Q: The target is 6-phosphogluconate dehydrogenase (gndA), an NAD-dependent enzyme from Haloferax volcanii. Its sequence is: MQLGVIGLGRMGRIVVDRVLDAGHEVVAFDLSAEAVAAAADAGAEPADSVADLVDRLGDDKRIWLMVPAGDAVDATLDDLDPHLDGDDVVVDGGNSHFEESVRRAEACSAAYLDCGTSGGPAGAELGFSLMVGGPQWAYDELTPVFDAVATGPDGHGHMGDSGSGHYVKMVHNGVEYALMQAYGEGFELLAEGRYDLDLESVAKTWNNGAVIRSWLLELCEEAFREEGSDLGDVDDHVAGGSTGTWTVQEALEQEVPVPLIYQSLAERFGSRADDRFSRRLANRLRYGFGRHEVARKDD

The starting binder is a nanobody, numbered sequentially along the chain rather than by an antibody scheme: QVQLVETGGGLVQPGGSLRLSCTASGFTFSKYAMNWVRQAPGKGLEWLSAISWSGGSTYYADSVKGRFTISRDNAKNTLYLQMNSLQPDDTAVYFCARTTYKENPETGWSTYSFDYWGQGTQVTVSS

Where does it sit?

A: Its CDR loops surround target L31, among the acidic D30, D48 and D79, and CDR3 extends to target R10, M11 and M66. Every structure and outcome here is a computed prediction, with no lab measurement behind it.

Q: Binder W109 rests against target M11, M66, G94 and T117, S110 grazes target G9, R10 and P68, and A50 has no steady partner. What is the expected binding outcome of A50L/W109Y/S110E?

A: Probably unchanged binding, so the start remains the incumbent, the best design so far. L50 meets target L31, Y109 hydrogen-bonds to the target backbone at G93 and T117, and E110 does so at R10. Losses elsewhere, including binder K65's salt bridge to target D78, may offset these gains.

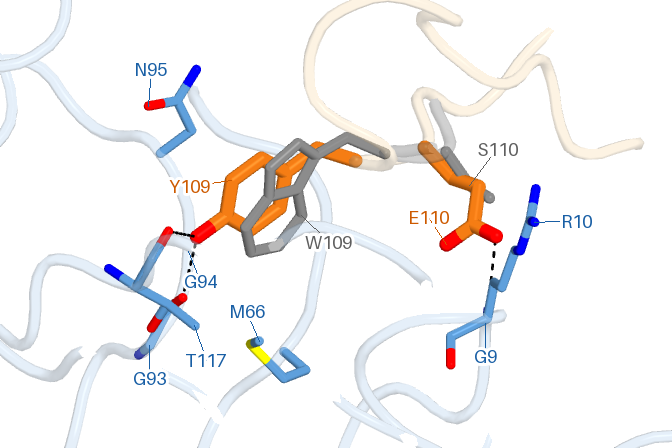
W109Y/S110E beside target R10, G93 and T117, with old side chains gray, new ones orange and target residues blue. In every panel, a dashed line is a polar contact in that particular model; the text counts only contacts that most of the models share.

Q: Binder A33 touches target L31, and binder S52 touches target F29. What's the binding outcome of A33M/S52Y?

A: A large predicted reduction, and the pair is dropped. No reliable pose emerges, so the new contacts are unknown. One or both larger side chains may not fit.

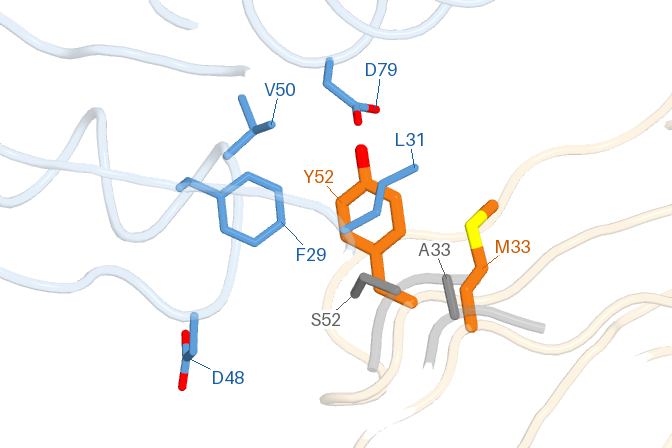
A33M/S52Y with target F29, L31 and D48.

Q: Binder W109 lies against target M11 and M66, T111 skims target P68, and Y116 has no steady contact. Does W109Y/T111Y/Y116S do anything to binding at all?

A: Not really, it's predicted to be neutral, and the start stays. Y109 again bonds to the target backbone, while the other two add no contacts. Binder Y59 loses its hydrogen bond to target D79, perhaps cancelling any gain.

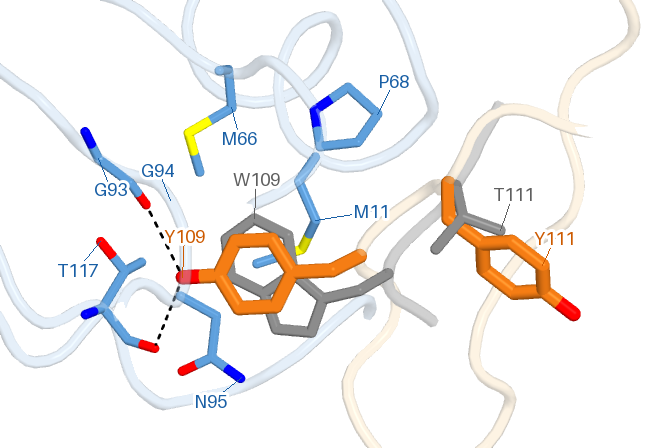
W109Y/T111Y with target M11, M66, P68 and G93.

Q: With binder A50 lacking a partner and W109 against the target methionines, what is the expected binding outcome of just A50L/W109Y?

A: Probably improved binding, and this becomes the incumbent. L50 makes a hydrophobic contact with target L31, while Y109 touches target M11, G94 and N95 and hydrogen-bonds to the G93 backbone. Neither earns sole credit. The first design differs only by S110E, so that glutamate appears to erase the gain, perhaps because target D30 repels it.

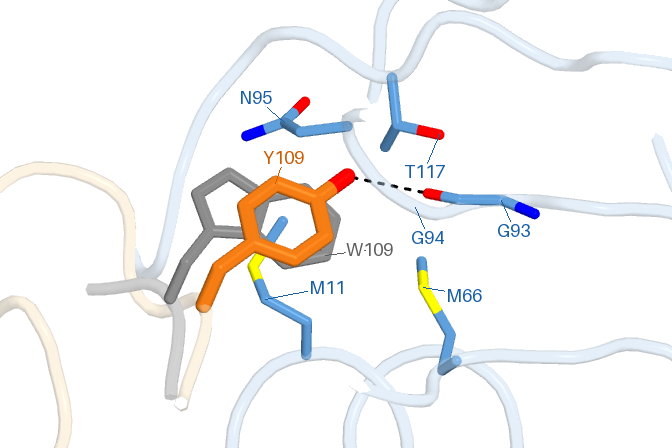
W109Y among target M11, G93, G94 and N95.

Q: Binder L50 touches target L31, E106 brushes target P121, and Y116 has no regular partner. What's the binding outcome of L50R/E106W/Y116S?

A: A slight predicted reduction, so the incumbent holds. R50 still touches target L31, and W106 reaches target M180, L216 and L219 and hydrogen-bonds to E176. A charge beside leucine, or the lost bond from binder Y59 to target D79, may outweigh that extra surface.

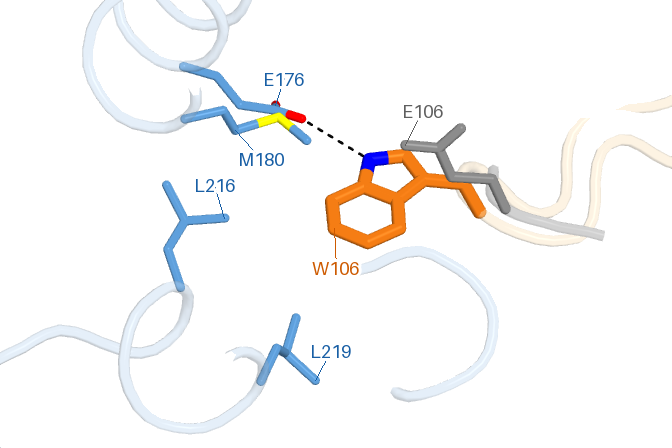
E106W with target E176, M180, L216 and L219.

Q: Binder S110 only grazes target P68, and Y116 makes no lasting contact. Does S110V/Y116V do anything to binding at all?

A: Yes, it's predicted to strengthen it, and both substitutions carry forward. V110 now sits against target P68, while V116 still lacks a partner. Valine's nonpolar branch plausibly suits the proline ring, although the two substitutions aren't separated.

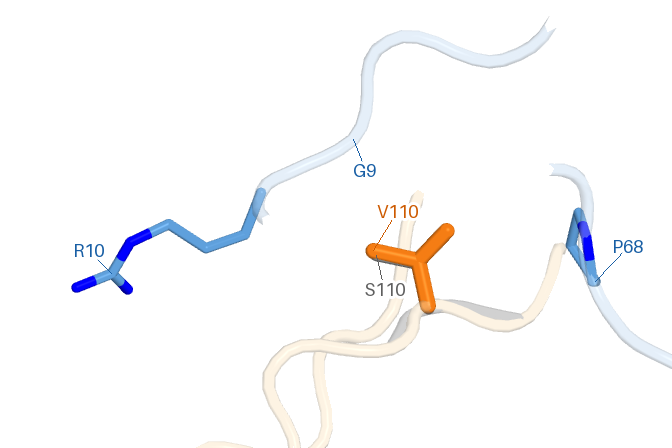
S110V beside target G9, R10 and P68.

Q: Binder S30 lightly touches target A33. What is the expected binding outcome of S30R?

A: Probably unchanged binding, so serine stays. Arginine also just grazes target A33 and finds no acidic partner, which suggests a peripheral position.

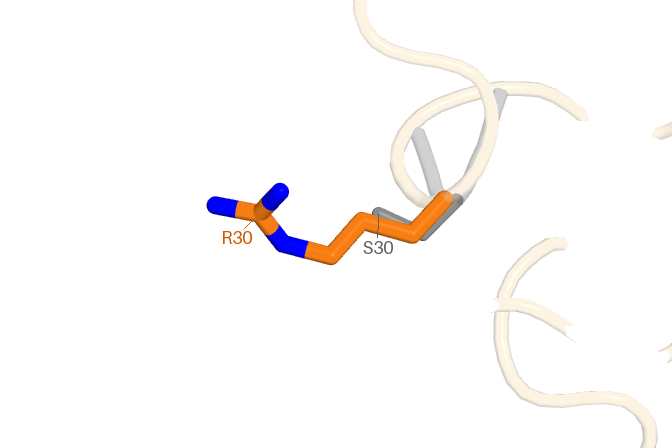
S30R, with no target residue close enough to draw.

Q: Binder V110 rests on target P68, and S113 has no steady partner. What's the binding outcome of V110M/S113T?

A: A predicted reduction, leaving the incumbent in place. M110 lies against target G9 instead, and T113 adds no contact. Methionine may surrender the proline contact for too little in return, though this design alone can't clear S113T.

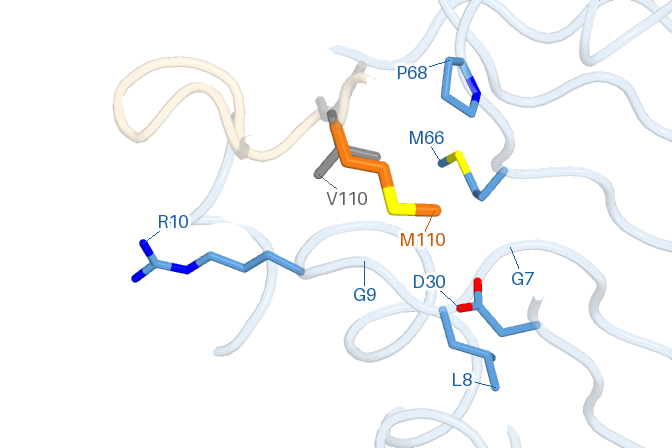
V110M with target G9, D30 and P68.

Q: Binder K31 touches target A33 and shares a backbone hydrogen bond with it, while S113 has no regular contact. Does K31Y/S113T do anything to binding at all?

A: Not really, it's modelled as neutral and isn't kept. Y31 retains both contacts and also touches target E34. A bond between backbones needs no particular side chain, which may explain the tolerance.

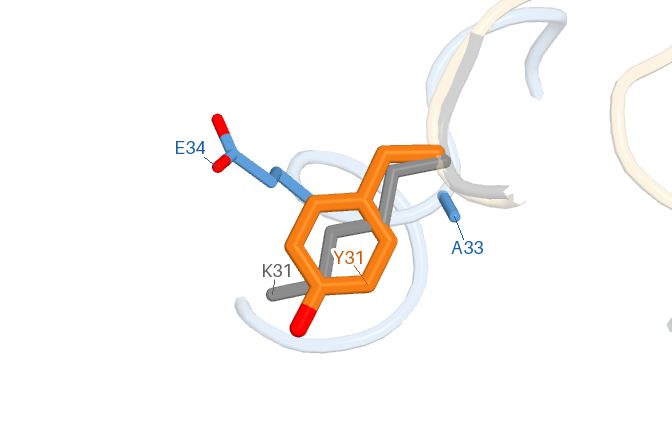
K31Y beside target A33 and E34.

Q: Binder Y59 lies against target A75 and hydrogen-bonds to target D79, and S113 still has no partner. What is the expected binding outcome of Y59W/S113T?

A: Probably unchanged binding, so the incumbent stands. W59 keeps those contacts, reaches target L31 and bonds to the A75 backbone. However, binder L50 leaves target L31, and binder S57 and Y101 each lose a hydrogen bond, so it looks like an even trade.

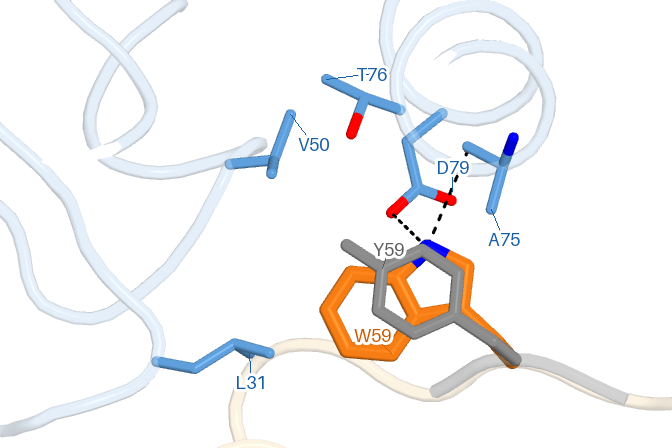
Y59W with target L31, A75 and D79.

Q: Binder Y101 hydrogen-bonds to target D30 and touches target S32. V110 rests on target P68, T111 grazes it, and T99 and S113 lack steady contacts. What's the binding outcome of T99L/Y101F/V110R/T111I/S113T?

A: A slight predicted improvement, and all five join the incumbent. L99 and F101 both meet target L31, while I111 and T113 have no steady partners. F101 lacks the hydroxyl that bonded to target D30, but R110 leaves target P68 for G9 and forms a salt bridge with that aspartate. Covering the leucine while pairing the charge is a plausible reason, though no substitution is isolated.

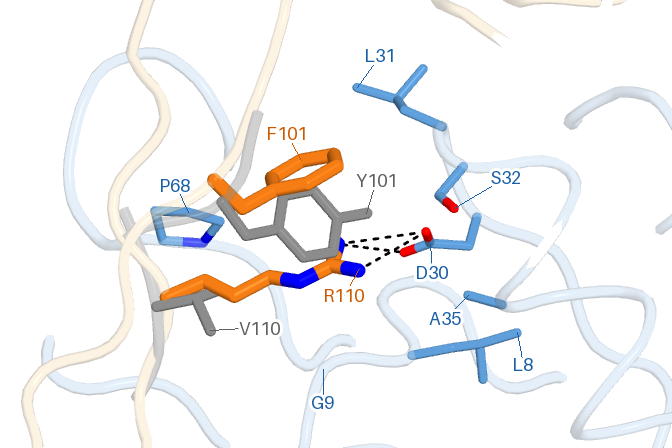
Y101F/V110R with target G9, D30, L31 and S32.

Q: Binder A33 sits against target L31. Does A33L do anything to binding at all?

A: Yes, it's predicted to weaken it greatly, so alanine stays. L33 still touches target L31, but binder L50 loses that contact, binder K31 comes off target A33, and binder W53 shifts its hydrogen bond from the target backbone at D30 to L31. Extra bulk probably displaces the neighbouring residues, which would also fit A33M/S52Y.

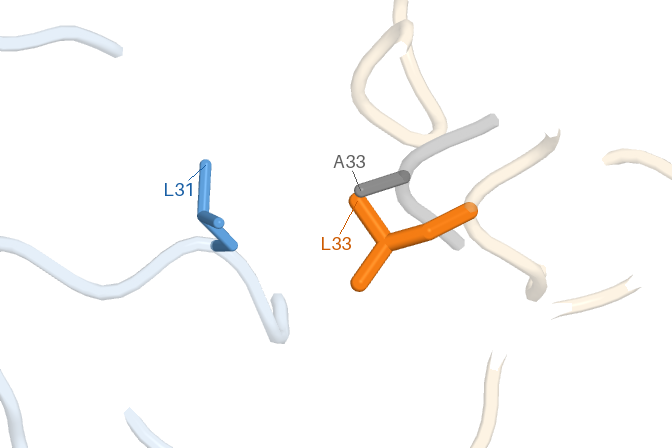
A33L beside target L31.

Q: Binder S52 now only brushes target F29, L31 and D48. What is the expected binding outcome of S52K?

A: Probably greatly diminished binding, and serine stays. The pose is too uncertain for contacts to explain why. Since the design with S52Y also fares badly, this position may have room only for a small side chain.

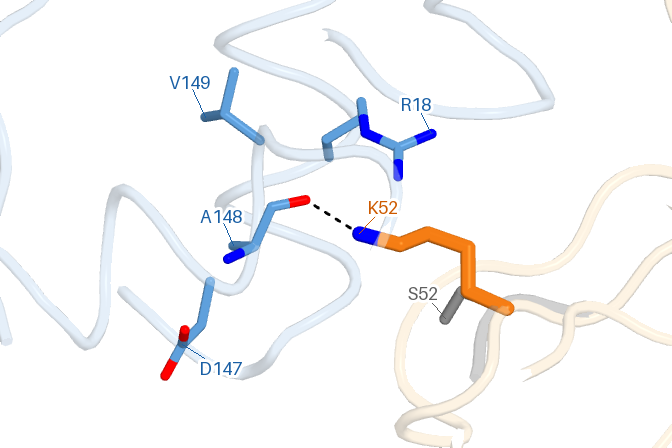
S52K, with the earlier binder overlaid on the new pose and target R18, D147, A148 and V149 drawn.

Q: Binder Y109 touches target M11, M66, G94 and N95 and bonds to the G93 backbone, while binder I111 and V116 lack steady partners. What's the binding outcome of Y109W/I111T/V116Y?

A: No meaningful shift is predicted, and the incumbent remains. W109 covers the same residues without the hydrogen bond, T111 grazes target P68, and Y116 adds no contact. Aromatic packing at 109 seems sufficient without the hydroxyl.

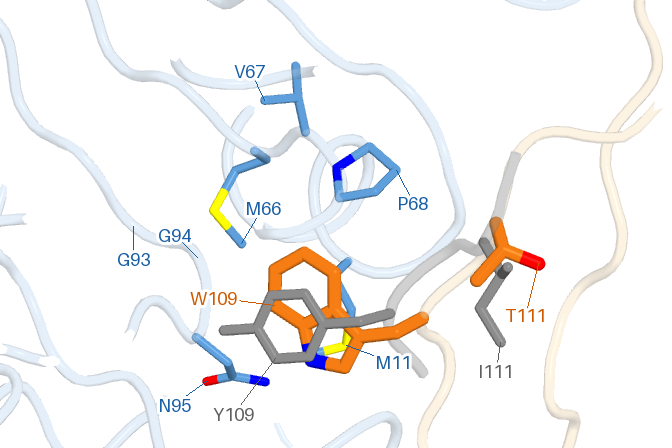
Y109W/I111T with target M11, M66, P68 and G93.

Q: Which design is best overall?

A: The one carrying A50L/T99L/Y101F/W109Y/S110R/T111I/S113T/Y116V. It has a confidently modelled interface and is predicted to bind far better than the start. Its sequence is: QVQLVETGGGLVQPGGSLRLSCTASGFTFSKYAMNWVRQAPGKGLEWLSLISWSGGSTYYADSVKGRFTISRDNAKNTLYLQMNSLQPDDTAVYFCARLTFKENPETGYRIYTFDVWGQGTQVTVSS

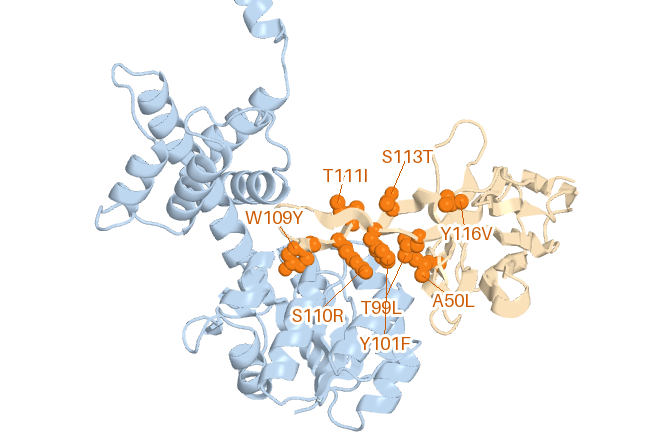
The whole final complex, with the target pale blue, the binder pale orange and side chains that differ from the start as orange spheres.

Q: What does this target want from a binder?

A: The predictions favor a nonpolar cradle for target L31, built from binder A33, L50, W53, L99, F101 and Y112, and an aromatic at binder 109 against target M11 and M66, either tyrosine or tryptophan.

Around that core, they favor polar partners. Binder R110, E103 and K65 form salt bridges with target D30, R10 and D78 respectively. Binder S54 hydrogen-bonds to the target D48 backbone, and binder S57 and Y59 to target D79. Several of these positions are never varied, so their importance is inferred from contacts alone.

The predictions argue most strongly against enlarging binder A33 or S52, and more tentatively against glutamate or methionine at 110 and arginine at 50. Extra contacts alone aren't enough, as the designs with tryptophan at binder 59 or 106 show.